Side-chain substitutions in a nanobody modelled against a sturgeon interleukin

An aspartate projects from a helix of an interleukin of the Atlantic sturgeon, Acipenser oxyrinchus oxyrinchus, offering a negative charge close to a hydrophobic leucine. It belongs to a helical, largely acidic site, approached here by a 113-residue nanobody (VHH). All structures and outcomes that follow are computational predictions, not measurements.

Target sequence: MSTDIKQLLQCRNPENLEDYYTPEYEPMCEATALRCFSLELDTWLQNYKGENRNQAENHVECFLDTAGYVAEEAQNQSCNKTCEEYDTKKSQQFLHALENFIQESISNK

Starting nanobody: DVQLQASGGGSVQAGGSLRLSCVASQNLSSSTMMGWYRQVPGSQRERVALIDDTRIEYAGSVEGRFTISRDNAKNSIYLQMNNLKPEDSAVYYCRALYRGLYWGQGTQVTVSS

Numbering is sequential along each chain and follows no antibody scheme. At the outset the aspartate, target Asp42, accepts a hydrogen bond from framework Tyr37 and forms a salt bridge with framework Arg47. Binder Met33 and Leu50 cover target Leu39, while CDR3 reaches across the target from Glu61 to Glu72. Each round makes a substitution in the binder and is compared with the template, the best design up to that point.

Round 1. For p.Tyr98Arg, the prediction is greatly weakened binding relative to the template. In CDR3, Tyr98 rests against target Gly68 and Glu72. Arginine might seem a natural partner for the glutamate, but the variant cannot be placed reliably on the target, so no particular contact explains the loss.

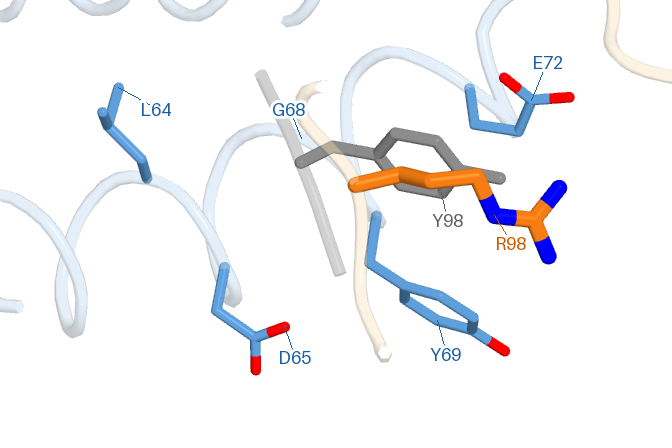
Binder p.Tyr98Arg near target Gly68, Tyr69 and Glu72, with the old side chain in gray, the new one in orange and target residues in blue. Dashes in these pictures mark polar contacts in a single prediction; the description keeps to bonds found in a majority of the models.

Round 2. Introduced into the template, p.Tyr98Asp produces essentially no net change in predicted binding. The aspartate keeps the contact with target Gly68 and gives up Glu72, which forms a salt bridge with binder Arg99. That pairing may compensate for the missing ring. The template keeps its tyrosine.

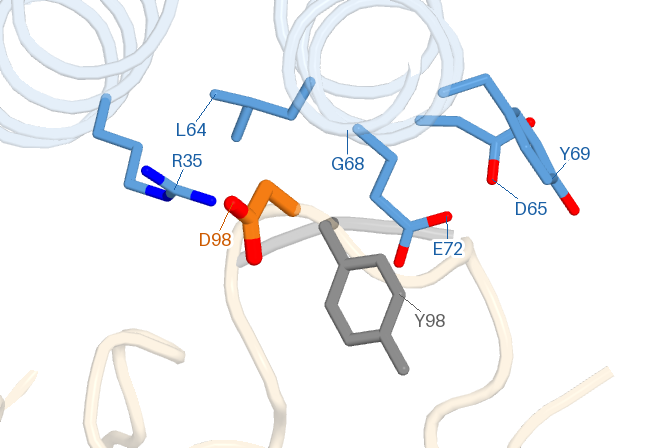
Binder p.Tyr98Asp, shown with target Asp65, Gly68, Tyr69 and Glu72.

Round 3. The computed verdict on p.Leu97Tyr is that it destabilizes binding. Leu97, also in CDR3, lies against target Asp42, and with tyrosine there the model finds no dependable arrangement. The larger ring may be hard to accommodate, although there are no new contacts from which to judge.

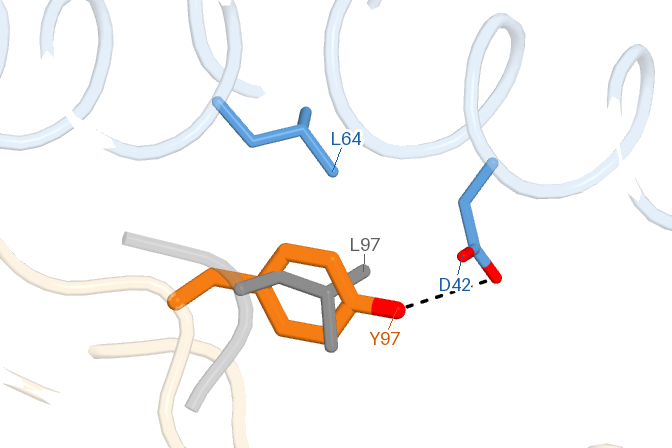
Binder p.Leu97Tyr beside target Asp42 and Leu64.

Round 4. Against the target, p.Leu97Val is a large predicted regression from the template. The leucine's contact with target Asp42 again gives way to an uncertain placement. Valine is hydrophobic too, but shorter and branched nearer the backbone, which suggests that shape matters here. Leu97 stays.

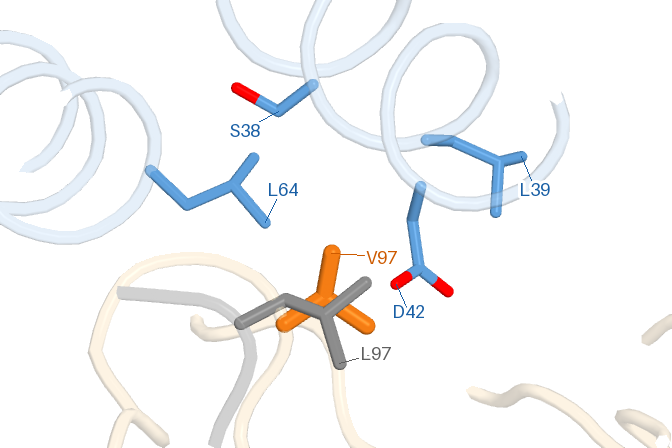
Binder p.Leu97Val among target Ser38, Leu39, Asp42 and Leu64.

Round 5. The binder bearing p.Leu28Phe is predicted to perform like the template. Neither side chain at this CDR1 position engages the target consistently. Elsewhere, binder Leu97 meets target Leu39 and binder Arg99 pairs with target Glu72, without evident benefit, and the substitution is not retained.

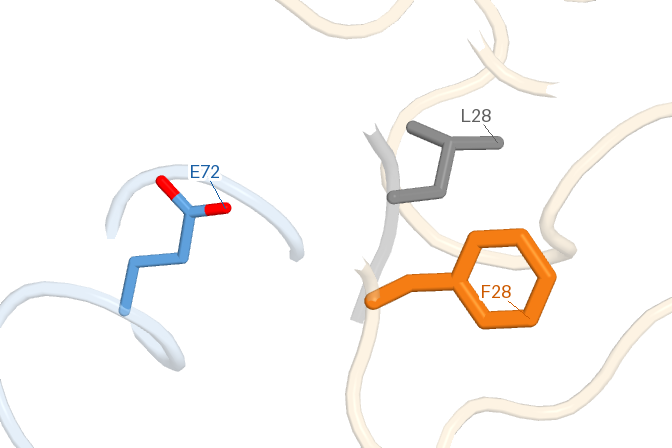
Binder p.Leu28Phe, drawn with target Glu72.

Round 6. With p.Ser29Asn, the modelled complex seems more tightly bound. Ser29 in CDR1 only grazes target Glu72, whereas asparagine forms a hydrogen bond to it. The longer side chain probably brings an amide donor within reach of the carboxylate. This variant becomes the template.

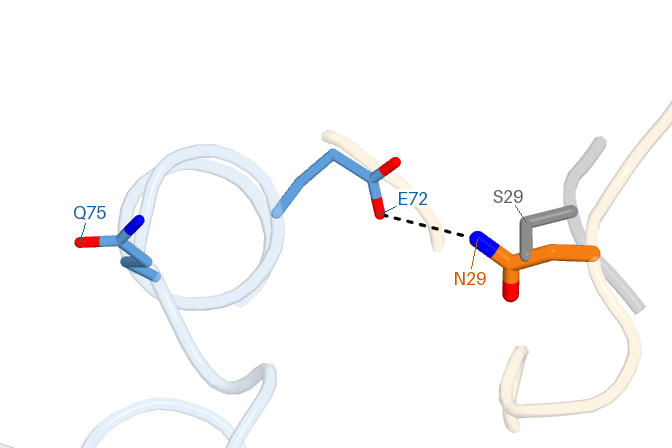
Binder p.Ser29Asn near target Glu72 and Gln75.

Round 7. For p.Ser31Gln, predicted binding is about unchanged relative to the template. Both serine and glutamine at this CDR1 position lie against target Arg35. The added length finds no new partner, and Ser31 remains.

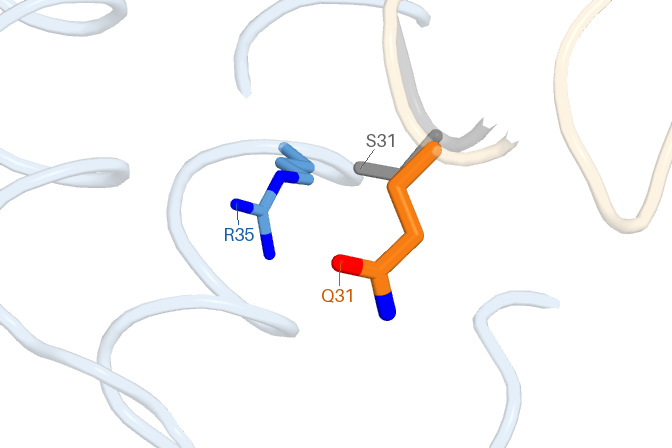
Binder p.Ser31Gln next to target Arg35.

Round 8. Introduced into the template, p.Tyr98Leu produces a loss in predicted binding. In the current template, Tyr98 only skims target Gly68, Tyr69 and Glu72. Leucine settles against target Leu64 and Gly68, but the binder shifts. Its Met33 gains target Arg35, and its Arg95 switches from target Asp42 to Glu61. Binder Leu97 leaves target Leu64, and binder Leu101 loses a backbone hydrogen bond to target Asp65. Closer local packing apparently comes at the expense of the rest of CDR3.

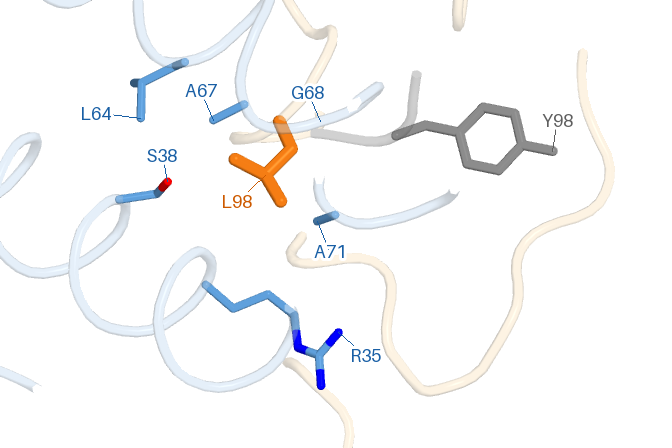
Binder p.Tyr98Leu near target Leu64, Ala67, Gly68 and Ala71, with the old binder laid onto the new pose.

Round 9. The computed verdict on p.Tyr98Ala is that it strongly destabilizes binding. Like the tyrosine, alanine makes only glancing contacts, now with target Leu64, Gly68 and Tyr69. Binder Arg95 again trades target Asp42 for Glu61, which also gains a hydrogen bond from binder Trp103, while binder Leu101 loses its hold on target Glu61 and Asp65. Position 98 may influence how the loop sits, but size alone cannot explain this, since aspartate was tolerated earlier.

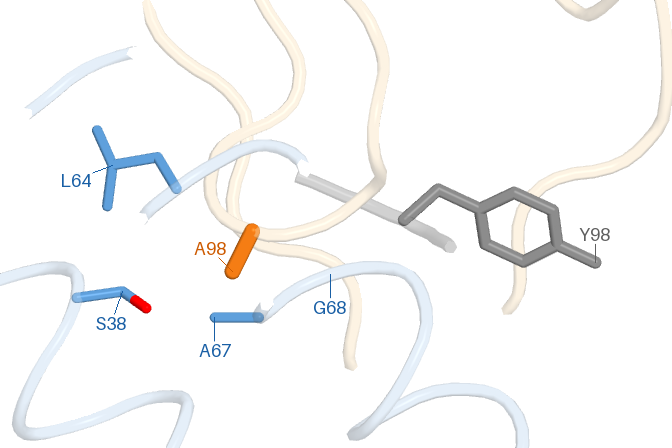
Binder p.Tyr98Ala near target Ser38, Leu64, Ala67 and Gly68, with the old binder superposed on the new pose.

Round 10. Against the target, p.Asp52Trp is a predicted improvement on the template. Asp52 in CDR2 has no consistent partner, while tryptophan spreads across target Arg35, Cys36, Leu39 and Cys83. The leucine, the cysteines and the aliphatic stem of the arginine plausibly offer a nonpolar surface better suited to a broad indole ring than to a small carboxylate. Trp52 joins Asn29 in the template.

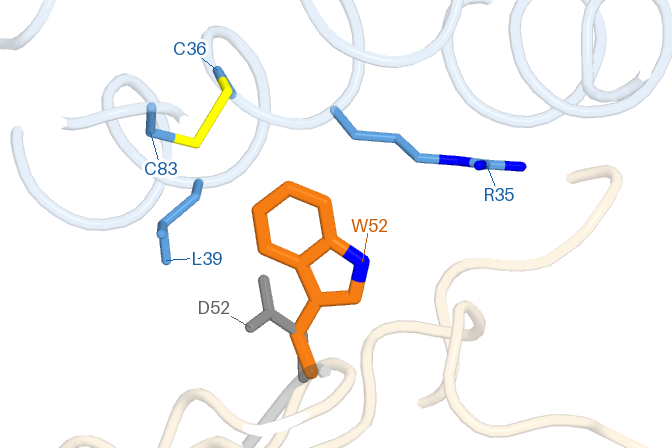
Binder p.Asp52Trp with target Arg35, Cys36, Leu39 and Cys83.

Round 11. The binder bearing p.Leu97Glu is predicted to underperform the template. Leu97 rests on target Leu64. Glutamate keeps that contact and adds a salt bridge and backbone hydrogen bond with target Arg35, along with hydrogen bonds to target Ser38 and the Gly68 backbone. Binder Arg99 gains target Tyr69, but binder Trp52 loses target Leu39. That loss and the cost of stripping water from a charge may outweigh the new bonds.

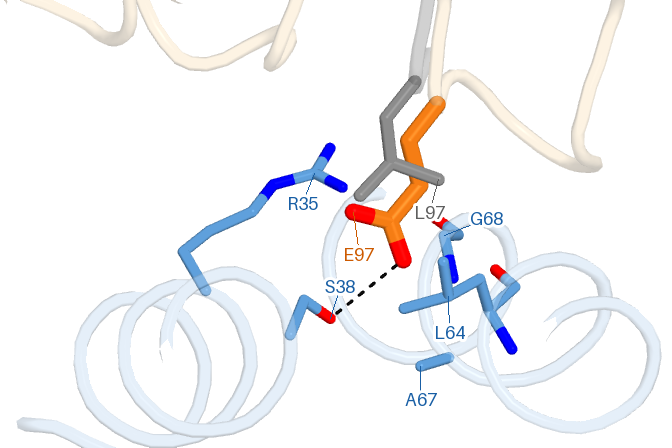
Binder p.Leu97Glu among target Arg35, Ser38, Leu64 and Gly68.

Round 12. With p.Arg99Asn, the modelled complex seems more tightly bound. Asparagine preserves the arginine's contact with target Glu72, and its backbone now forms a hydrogen bond with the backbone of target Tyr69. The smaller residue may let CDR3 approach the helix more closely, an advantage apparently worth more than a positive charge. Asn99 is carried forward.

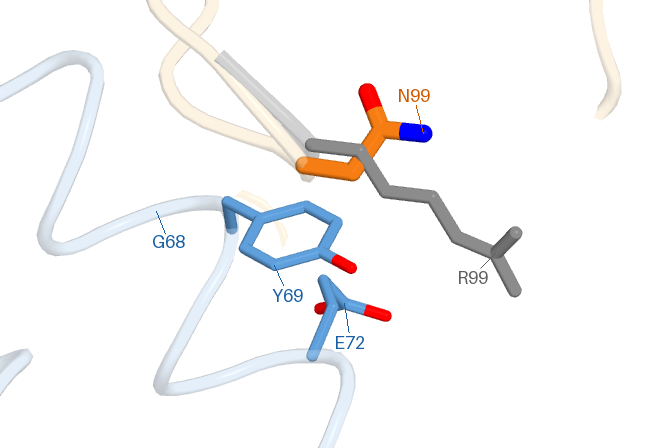
Binder p.Arg99Asn alongside target Gly68, Tyr69 and Glu72.

Round 13. For p.Met33Tyr, the prediction is greatly weakened binding relative to the template. In CDR1, tyrosine covers target Leu39 as methionine did and adds a hydrogen bond to target Asp42. Binder Arg55 also gains a salt bridge with target Glu40. Binder Asn99, however, loses both Tyr69 and Glu72 of the target, suggesting that the rigid ring alters the fit enough to unseat CDR3.

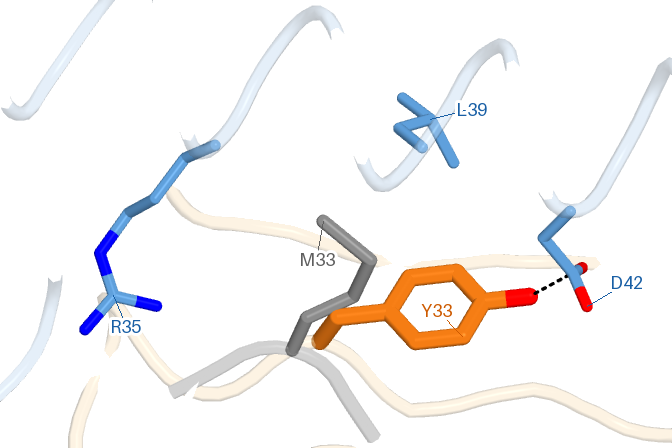
Binder p.Met33Tyr near target Arg35, Leu39 and Asp42.

Round 14. Introduced into the template, p.Glu57Met produces a large loss in predicted binding. The binder's Glu57, in CDR2, merely brushes target Leu39 and Thr43, yet the methionine variant adopts no reliable position on the target. Such light contacts do not account for the effect.

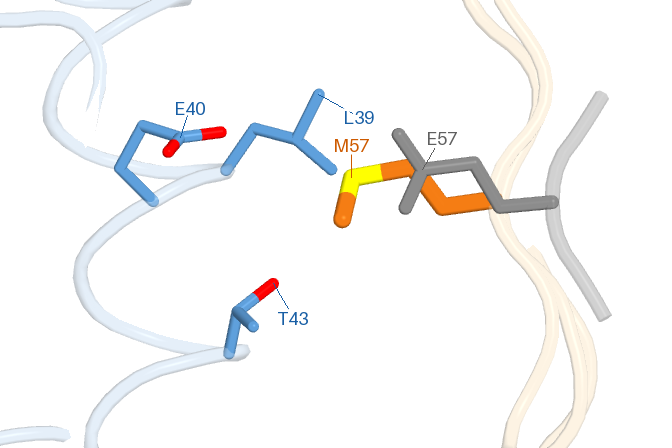
Binder p.Glu57Met beside target Leu39, Glu40 and Thr43.

Round 15. The computed verdict on p.Tyr98Arg, now in the updated template, is that it strongly destabilizes binding. Tyr98 lies against target Glu72, whereas arginine only grazes target Gly68, Tyr69 and Glu72 and forms no salt bridge. Binder Asn99 also loses its backbone bond to target Tyr69. As in round 1, a nearby acid is not enough to make arginine suitable.

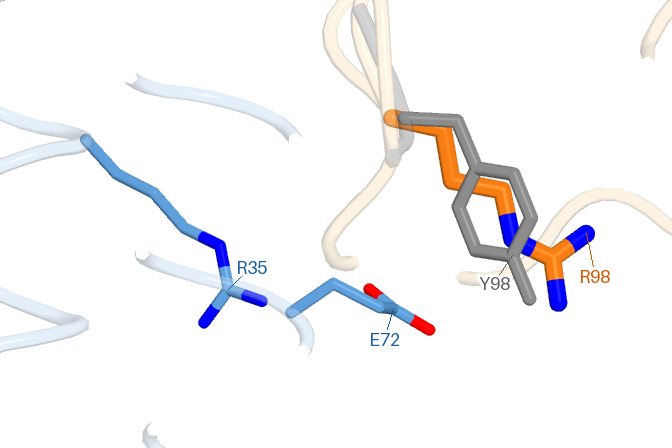
Binder p.Tyr98Arg, shown with target Arg35 and Glu72.

Round 16. Against the target, p.Leu101Gly is a large predicted regression from the template. Leu101 in CDR3 covers target Glu61, Leu64 and Asp65, with a backbone hydrogen bond to the last. Glycine keeps only a faint contact with Asp65. Binder Arg95 gains a salt bridge to target Glu61, but binder Asn99 loses its contacts and binder Arg47 no longer packs against target Thr43. Removing the side chain probably both empties a packing site and loosens the loop.

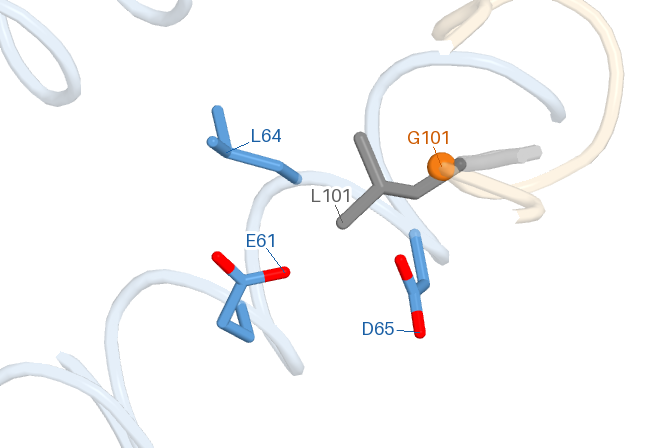
Binder p.Leu101Gly near target Glu61, Leu64 and Asp65.

Round 17. The binder bearing p.Trp52Asp is predicted to underperform the template. This reversion reduces broad coverage of target Arg35, Cys36, Leu39 and Cys83 to a light touch on Leu39. Binder Asn29 regains its hydrogen bond to target Glu72 and binder Arg55 pairs with target Glu40, but these do not compensate. The result supports a contribution from Trp52 with Asn99 also present.

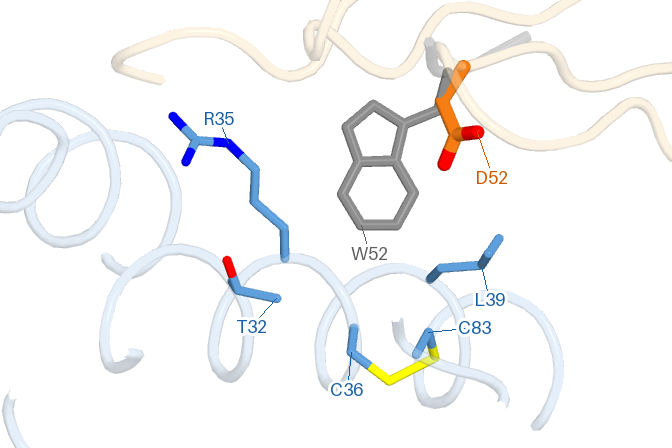
Binder p.Trp52Asp with target Arg35, Cys36, Leu39 and Cys83.

Round 18. With p.Gly100Tyr, the modelled complex seems more loosely bound. Gly100 in CDR3 sits lightly by target Asp65, Gly68 and Tyr69. Tyrosine presses against Asp65, while the neighbouring binder Leu101 loses target Leu64. The loop may need glycine's small size or backbone freedom to seat that leucine.

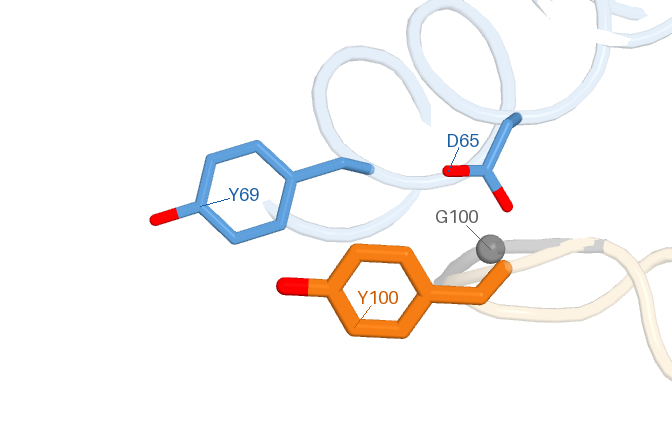
Binder p.Gly100Tyr next to target Asp65 and Tyr69.

Round 19. For p.Leu97Thr, the prediction is greatly weakened binding relative to the template. Where leucine rests on target Leu64, threonine only skims Leu64 and Gly68. Binder Met33 gains target Ser38, but the backbone bond between binder Asn99 and target Tyr69 disappears. Threonine shares valine's short, branched shape, and both fare more poorly than tyrosine or glutamate did, suggesting that this position needs reach as well as a compatible surface.

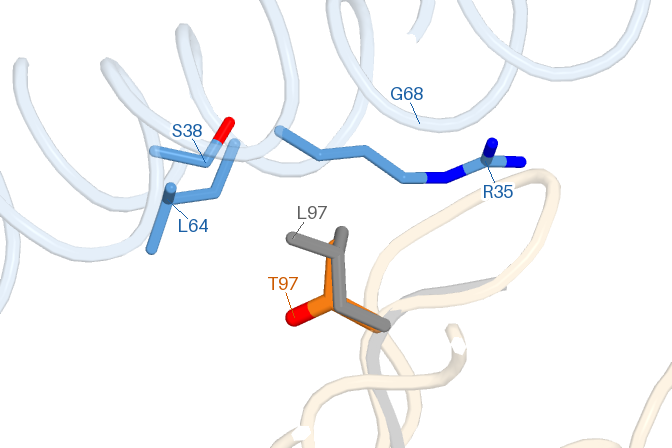
Binder p.Leu97Thr among target Arg35, Ser38, Leu64 and Gly68.

The best design overall is the template established in round 12, p.Ser29Asn + p.Asp52Trp + p.Arg99Asn. It is predicted to bind far better than the starting nanobody, and its interface is modelled with confidence.

Final nanobody: DVQLQASGGGSVQAGGSLRLSCVASQNLNSSTMMGWYRQVPGSQRERVALIWDTRIEYAGSVEGRFTISRDNAKNSIYLQMNNLKPEDSAVYYCRALYNGLYWGQGTQVTVSS

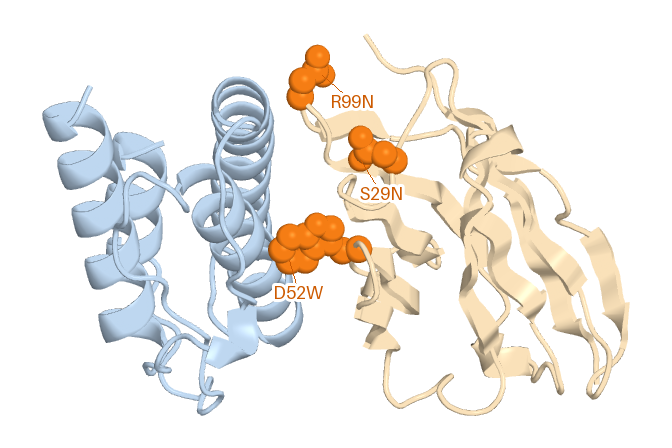
The whole final complex, with the target in pale blue, the binder in pale orange and the side chains that differ from the start as orange spheres.

The predictions favor a binder that covers the nonpolar surface around target Leu39. Trp52 supplies a broad aromatic face reaching target Arg35, Cys36 and Cys83, accompanied at Leu39 by binder Leu50 and a flexible Met33. Binder Tyr37, Arg47 and Arg95 provide polar partners for target Asp42, while binder Gln44 bonds to target Arg53 and binder Arg55 pairs with target Glu84. These polar positions were never varied, so their individual worth is unknown.

Along the target helix running from Glu61 to Glu72, the predictions favor a closely fitted CDR3. This means leucines at 97 and 101 against target Leu64, glycine at 100, and asparagine at 99, whose backbone bond to target Tyr69 is lost in several of the poorest variants. Tyrosine is the supported choice at 98, with aspartate tolerated only as tested, alongside Arg99. Asn29 gave a predicted gain when introduced, although its bond to target Glu72 does not persist in the final model.

The predictions disfavor short, aromatic or acidic replacements for Leu97, and arginine, leucine or alanine at 98. They also argue against tyrosine at 33 or 100, glycine at 101 and methionine in place of the binder's Glu57. On this target, an added hydrogen bond or salt bridge is a poor guide to predicted binding when it comes at the cost of packing around Leu39 or the fit of CDR3.